# A minibinder against a Pelagibacterium Hsp90 ATPase activator homologue

The target is the Activator of Hsp90 ATPase homologue 1/2-like C-terminal domain-containing protein from Pelagibacterium.

Target sequence, possibly one domain of the protein: MSDQGEHSITLSRTIDAPADELFAAWTDPALLEQWQAEQVEFEPFEGGKFRFETTDADEPGVSHVISGTIASYEQDCKLVELWHMEGEGSEHDSTLIVTFAPVDQARTEITIVEIAEAHADAESRIFSIEAWHEALNELAELLE

Starting minibinder, 64 residues: SEEELRRLAEEAARIMKEAFAASPPRSKKMLFLIFGSLKHTVSSGQATPEKLERFMRAFRSLRG

Structures and effects on binding are computed rather than measured, with each outcome reflecting how a structure prediction model scores the interface.

## Helix 3 and the start of helix 2

What happens with F55->R in the binder's helix 3?

Result: Predicted affinity decreases sharply relative to the starting design. Binder F55 only grazes target S90, yet with arginine the model finds no reliable pose. So small a contact does not explain the loss; the ring may instead support the binder's own fold.

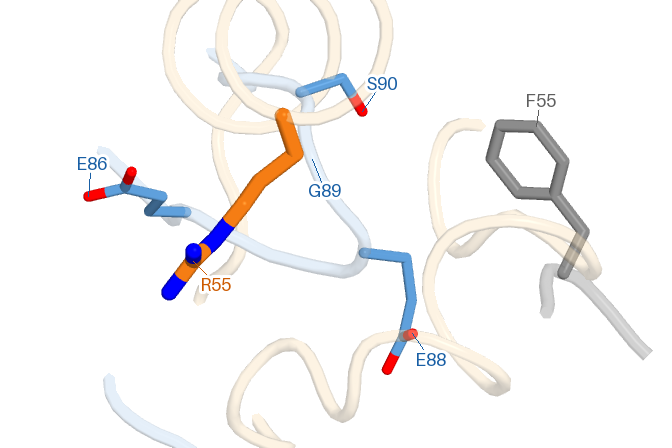
F55->R laid onto the earlier pose near target E88 and S90, with the old side chain gray, the new one orange and target residues blue. In every panel, a dashed line is a polar contact in that particular model; the text counts only contacts that most of the models share.

How does K28->W in helix 2 compare with the starting design?

Result: It is far inferior by the score. Binder K28 rests against target A131 and E134 and forms a salt bridge with the latter. The variant cannot be placed with confidence, plausibly because tryptophan removes the charge pairing and puts a rigid ring against the target helix.

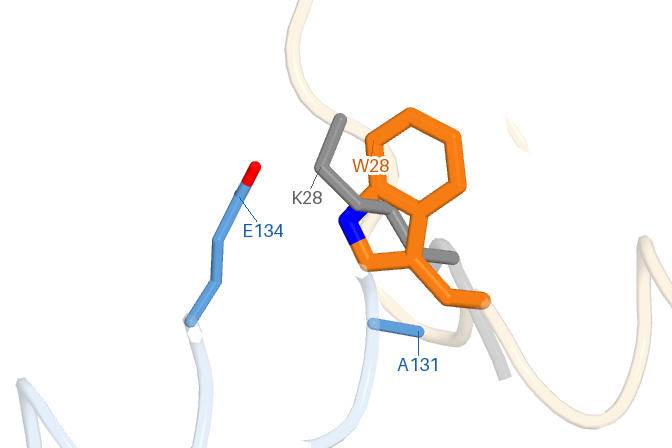
K28->W laid onto the earlier pose beside target A131 and E134.

What does S61->K do near the end of helix 3?

Result: The mutation is predicted to be very damaging. Binder S61 hydrogen bonds to target D56 and H64, whereas the variant's position is uncertain. Lysine could in principle pair with an aspartate, but it may be too long for a spot where a short hydroxyl group fits.

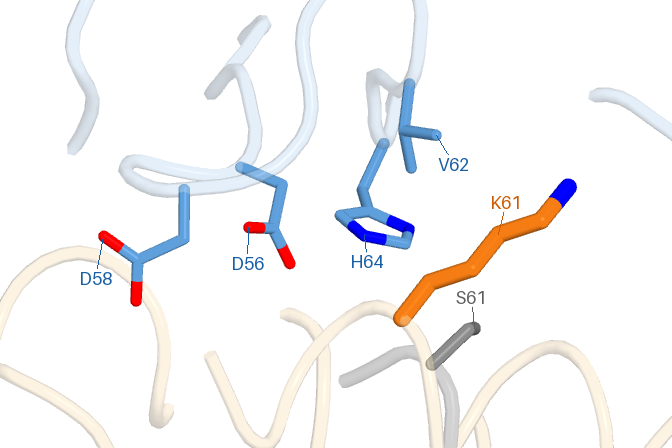
S61->K with target D56, D58 and H64.

How does R26->L in helix 2 fare?

Result: This variant is predicted to bind much worse than the start. Binder R26 lies against target A37, and no dependable complex emerges with leucine. Its short, branched side chain may be a poor substitute for the reach and flat end group of arginine.

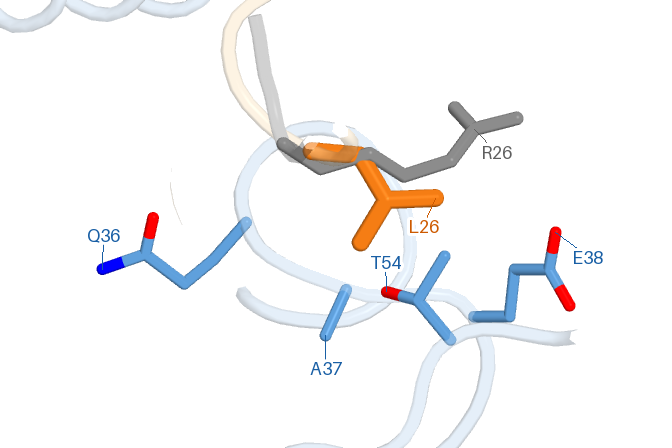
R26->L laid onto the earlier pose near target A37, E38 and T54.

What follows from K29->V, one helical turn further on?

Result: Predicted affinity decreases steeply. Binder K29 forms a salt bridge with target E114, hydrogen bonds to S128 and leans on W132. Valine has neither the length nor a polar tip for such contacts, which probably explains why the model cannot settle on a pose.

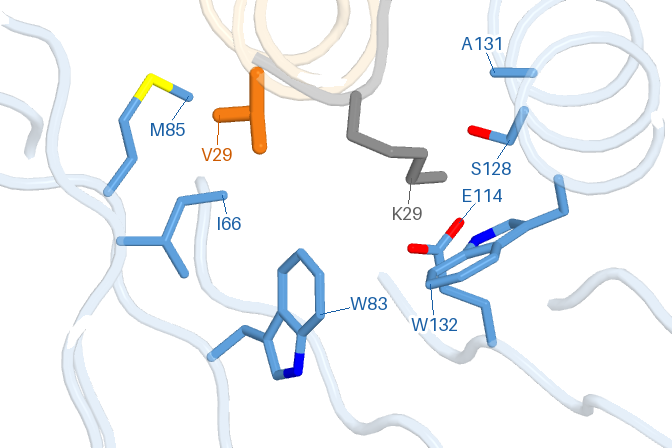
K29->V among target W83, E114, S128 and W132.

What is the effect of L62->E in helix 3?

Result: The variant is far inferior to the start by the score. Binder L62 sits against target H64, and glutamate leaves no trustworthy arrangement to inspect. It may both give up nonpolar packing and bring a negative charge too near the target's acidic loop around D56 and D58.

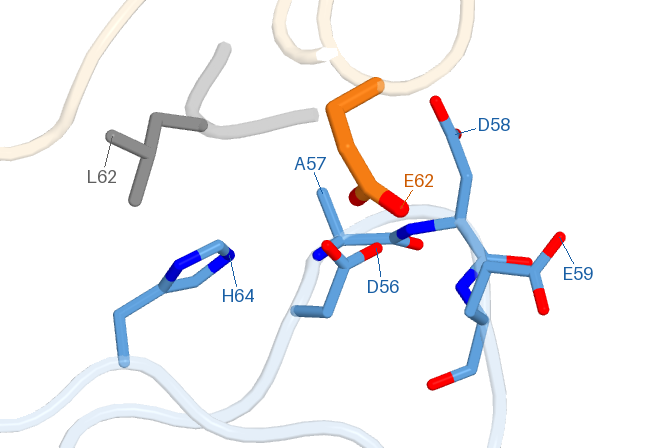
L62->E laid onto the earlier pose near target D56, D58 and H64.

## Helix 1 and the central helix

How does the design respond to K17->M in helix 1?

Result: It is predicted to bind worse. Binder K17 pairs with target E123 and lies against F127, while the variant has no clear binding mode. Methionine could mimic the nonpolar stem of lysine, so the missing charge is the likelier cause.

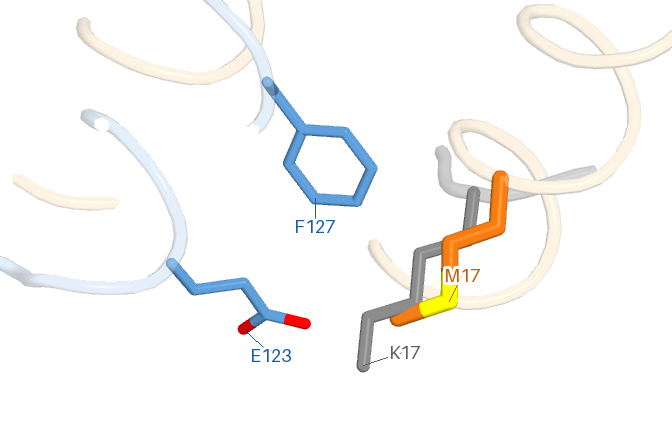
K17->M beside target E123 and F127.

Where does I34->W, in the middle of helix 2, rank?

Result: It is far inferior by the score, leaving the start as the best design so far. Binder I34 contacts target M85. With tryptophan the placement becomes unreliable, suggesting too little room here for a double ring.

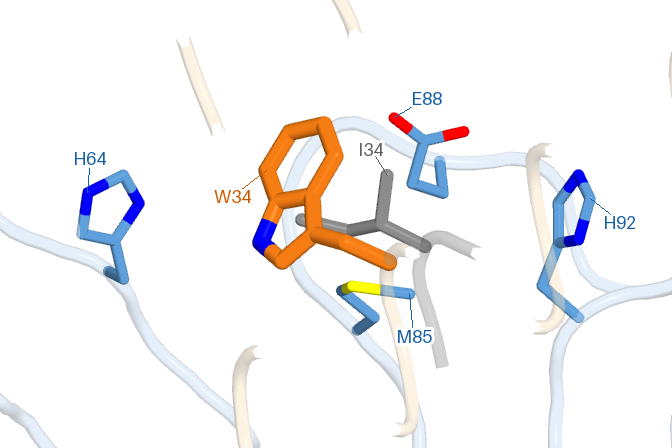
I34->W near target H64, M85 and H92.

What does K29->R do in the same helix?

Result: Predicted affinity increases, and this becomes the best design so far. Binder K29 contacts target E114, S128 and W132. Arginine keeps W132 but trades the other two for packing against W83 and hydrogen bonding to Q36, including its backbone. The E114 salt bridge thus seems dispensable. Taken with the valine variant, this points to a need for a long side chain with a hydrogen-bonding tip, and arginine's flat end group often sits well against tryptophans.

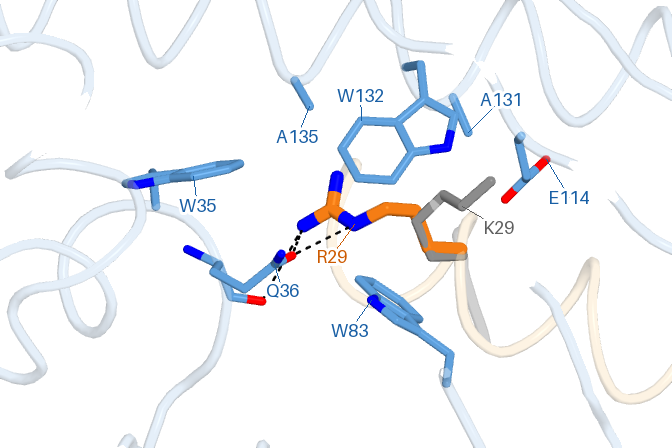
K29->R among target Q36, W83, E114 and W132.

With binder R29 in place, what does S27->K change?

Result: The mutation is predicted to be advantageous and is carried forward. Binder S27 only brushes target T54, whereas the longer lysine packs against it. In helix 3, binder R54 gains a salt bridge with target E88, and binder F55 comes to rest on that same residue. The benefit may therefore be partly local and partly a shift in how the binder sits.

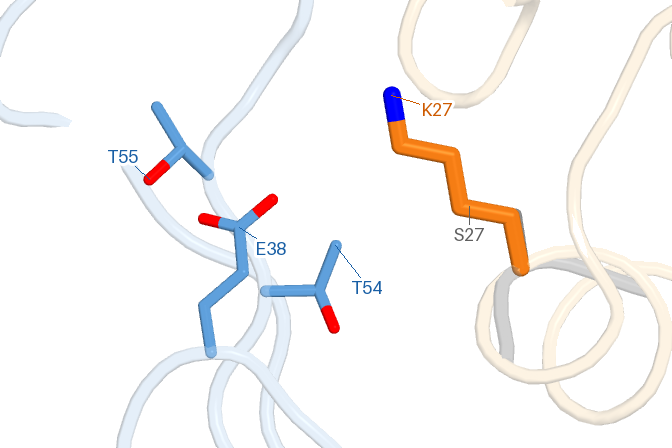
S27->K near target E38, T54 and T55.

How does F35->H compare with this double mutant?

Result: It is predicted to bind worse, so F35 stays. Either ring lies against target F127, but with histidine, binder K39 loses its packing against target D121, and binder R26 loses a salt bridge that it makes with target E38 in the best design so far. The smaller, more polar ring may seat helix 2 less firmly.

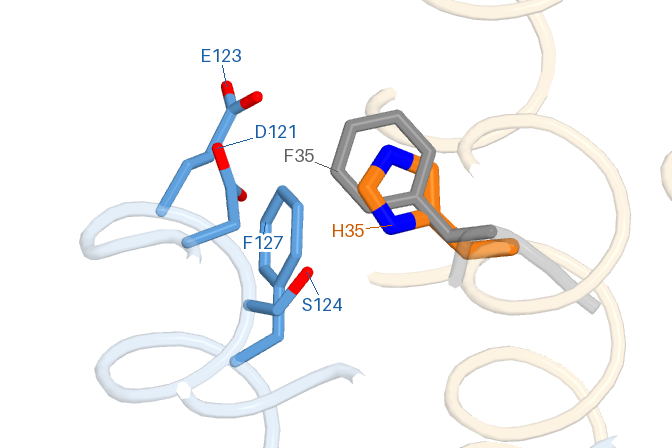
F35->H beside target D121, E123 and F127.

What comes of R26->F at the start of helix 2?

Result: The variant is superior by the score and becomes the best design so far. Binder R26 touches target A37 and pairs with E38. Phenylalanine gives up the salt bridge, keeps A37 and adds target F52, T54, I66 and W83. This largely nonpolar pocket appears to suit a broad, flat ring. Leucine's poor showing, albeit in the starting design, suggests that hydrophobicity alone is not enough.

Elsewhere, binder K27 gains a hydrogen bond to the backbone of target T55, while binder L33 and F55 lose their packing against target I66 and E88, respectively.

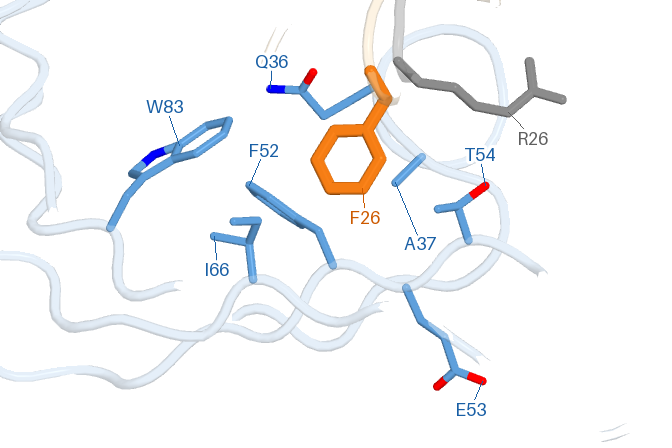
R26->F among target A37, F52, T54, I66 and W83.

## Helix 2 and the end of helix 3

What happens when F32->A removes a ring from helix 2?

Result: Predicted affinity increases, and the mutation is kept. Binder F32 touches target E114, A118, H119, S124 and S128, while alanine touches just F127 and S128. Its neighbours gain, however: binder R29 now meets target A131, binder I34 meets target H92, and binder F35 meets target S124. A small side chain probably lets the whole helix settle closer, which can outweigh the contacts of one large residue.

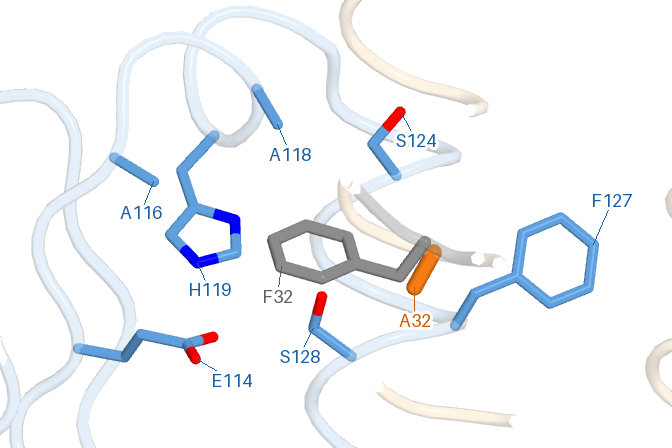
F32->A near target A118, H119, S124, F127 and S128.

How does I34->T fare on this background?

Result: It is predicted to be tolerated, with about the same score, and I34 is retained. Binder I34 packs against target M85 and H92, which threonine only skims. That packing seems to contribute little, and the tryptophan variant suggests that excess bulk is the greater concern here.

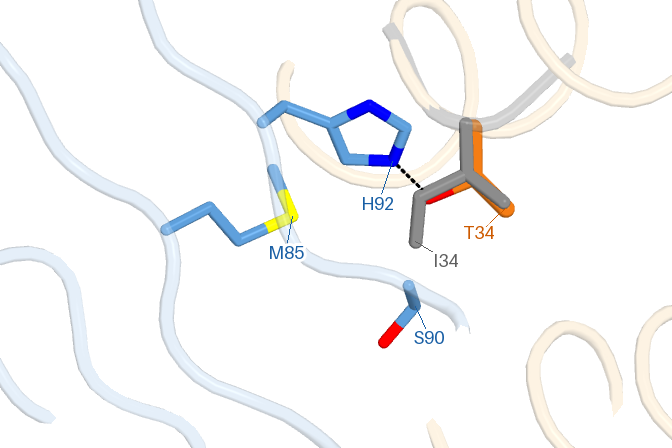
I34->T near target M85, S90 and H92.

What is the effect of K27->A?

Result: Predicted affinity decreases, so K27 stays. Binder K27 lies along target T54 and hydrogen bonds to the T55 backbone, whereas alanine makes no consistent contact. Binder F26 also loses target W83, and binder S61 loses hydrogen bonds to target H64 and the A57 backbone. Since serine and alanine both rank below lysine, a long side chain with a donor at its tip probably helps anchor this region.

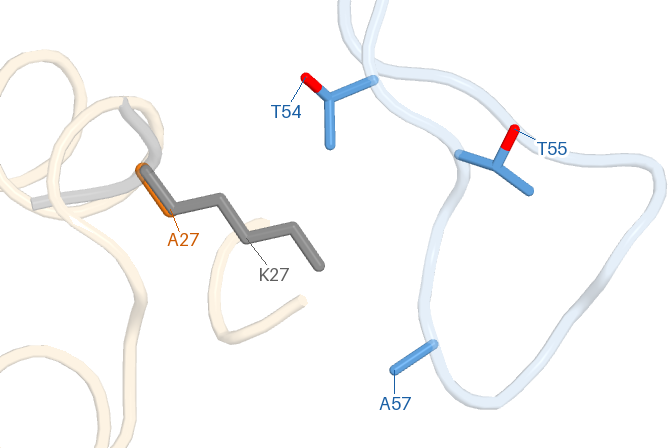
K27->A beside target T54, T55 and A57.

How does A32->L compare with the best design so far?

Result: It is predicted to bind far worse and is not kept. Leucine touches the same target residues as alanine, F127 and S128, but binder R29 loses target A131, and binder F35 loses target E123 and S124. Like phenylalanine, leucine may prop the helix away from the target at its neighbours' expense.

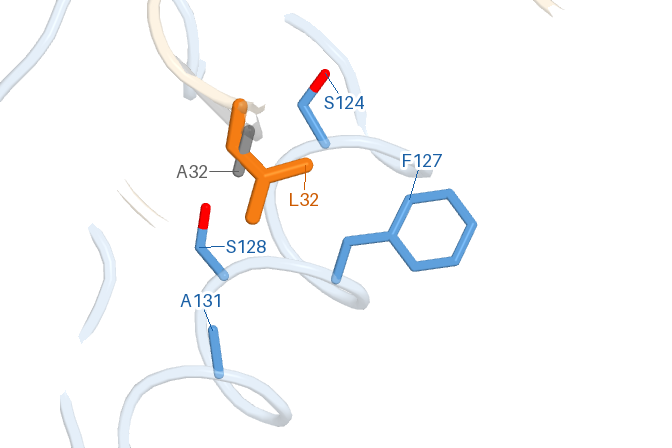
A32->L near target S124, F127, S128 and A131.

What does R60->M do in helix 3?

Result: Predicted affinity is essentially unchanged, and R60 is retained. Arginine and methionine both make only glancing contact with target A57 and D58, so the charge at this peripheral position seems to matter little.

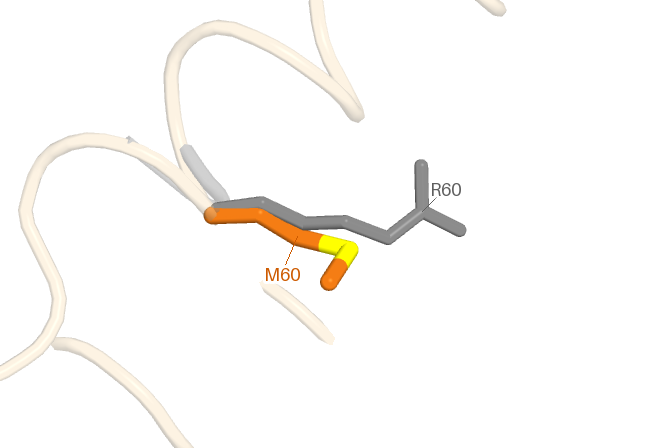
R60->M, with no target residue close enough to be drawn.

## The whole interface

The best design overall carries R26->F + S27->K + K29->R + F32->A. It is predicted to bind far better than the start, and its interface is modelled with confidence.

Final sequence: SEEELRRLAEEAARIMKEAFAASPPFKKRMLALIFGSLKHTVSSGQATPEKLERFMRAFRSLRG

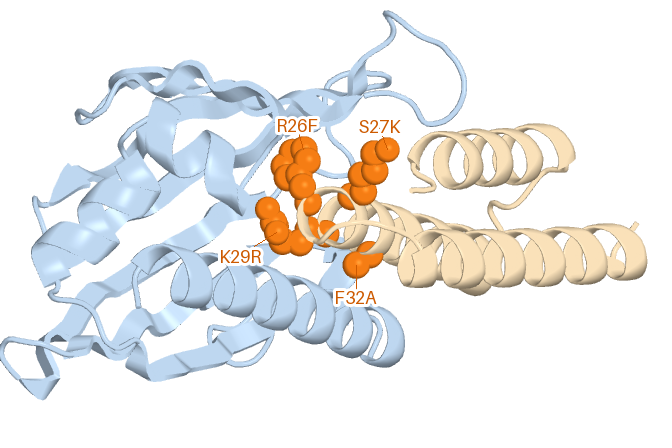
The final complex, with the target pale blue, the binder pale orange and the side chains that differ from the start shown as orange spheres.

What does this target want from a binder?

The predictions favor an interface carried by helix 2. At its start, they prefer phenylalanine at binder position 26 for the pocket around target F52, I66 and W83, and lysine at 27 to reach target T54 and T55. Binder K28 supplies a positive charge for target E134, and binder R29 offers length and hydrogen bonding toward target W132 and Q36. Further along, alanine is preferred at 32 and phenylalanine at 35, both against target F127.

The flanks add packing and polar contacts. Binder M16, K17 and F20 gather on target F127, binder K17 and K39 pair with target E123, and binder K39 also pairs with target D121; of these binder positions, only 17 is tested. In helix 3, the predictions favor a small polar residue at 61 and a nonpolar one at 62, both beside target H64, along with keeping binder F55. Threonine at 34 and methionine at 60 are tolerated.

The predictions argue against bulk at binder position 32, tryptophan at 28 or 34, short side chains at 27 or 29, leucine at 26 and histidine at 35. They also disfavor methionine in place of the charge at 17, and the charged replacements tried at 55, 61 and 62.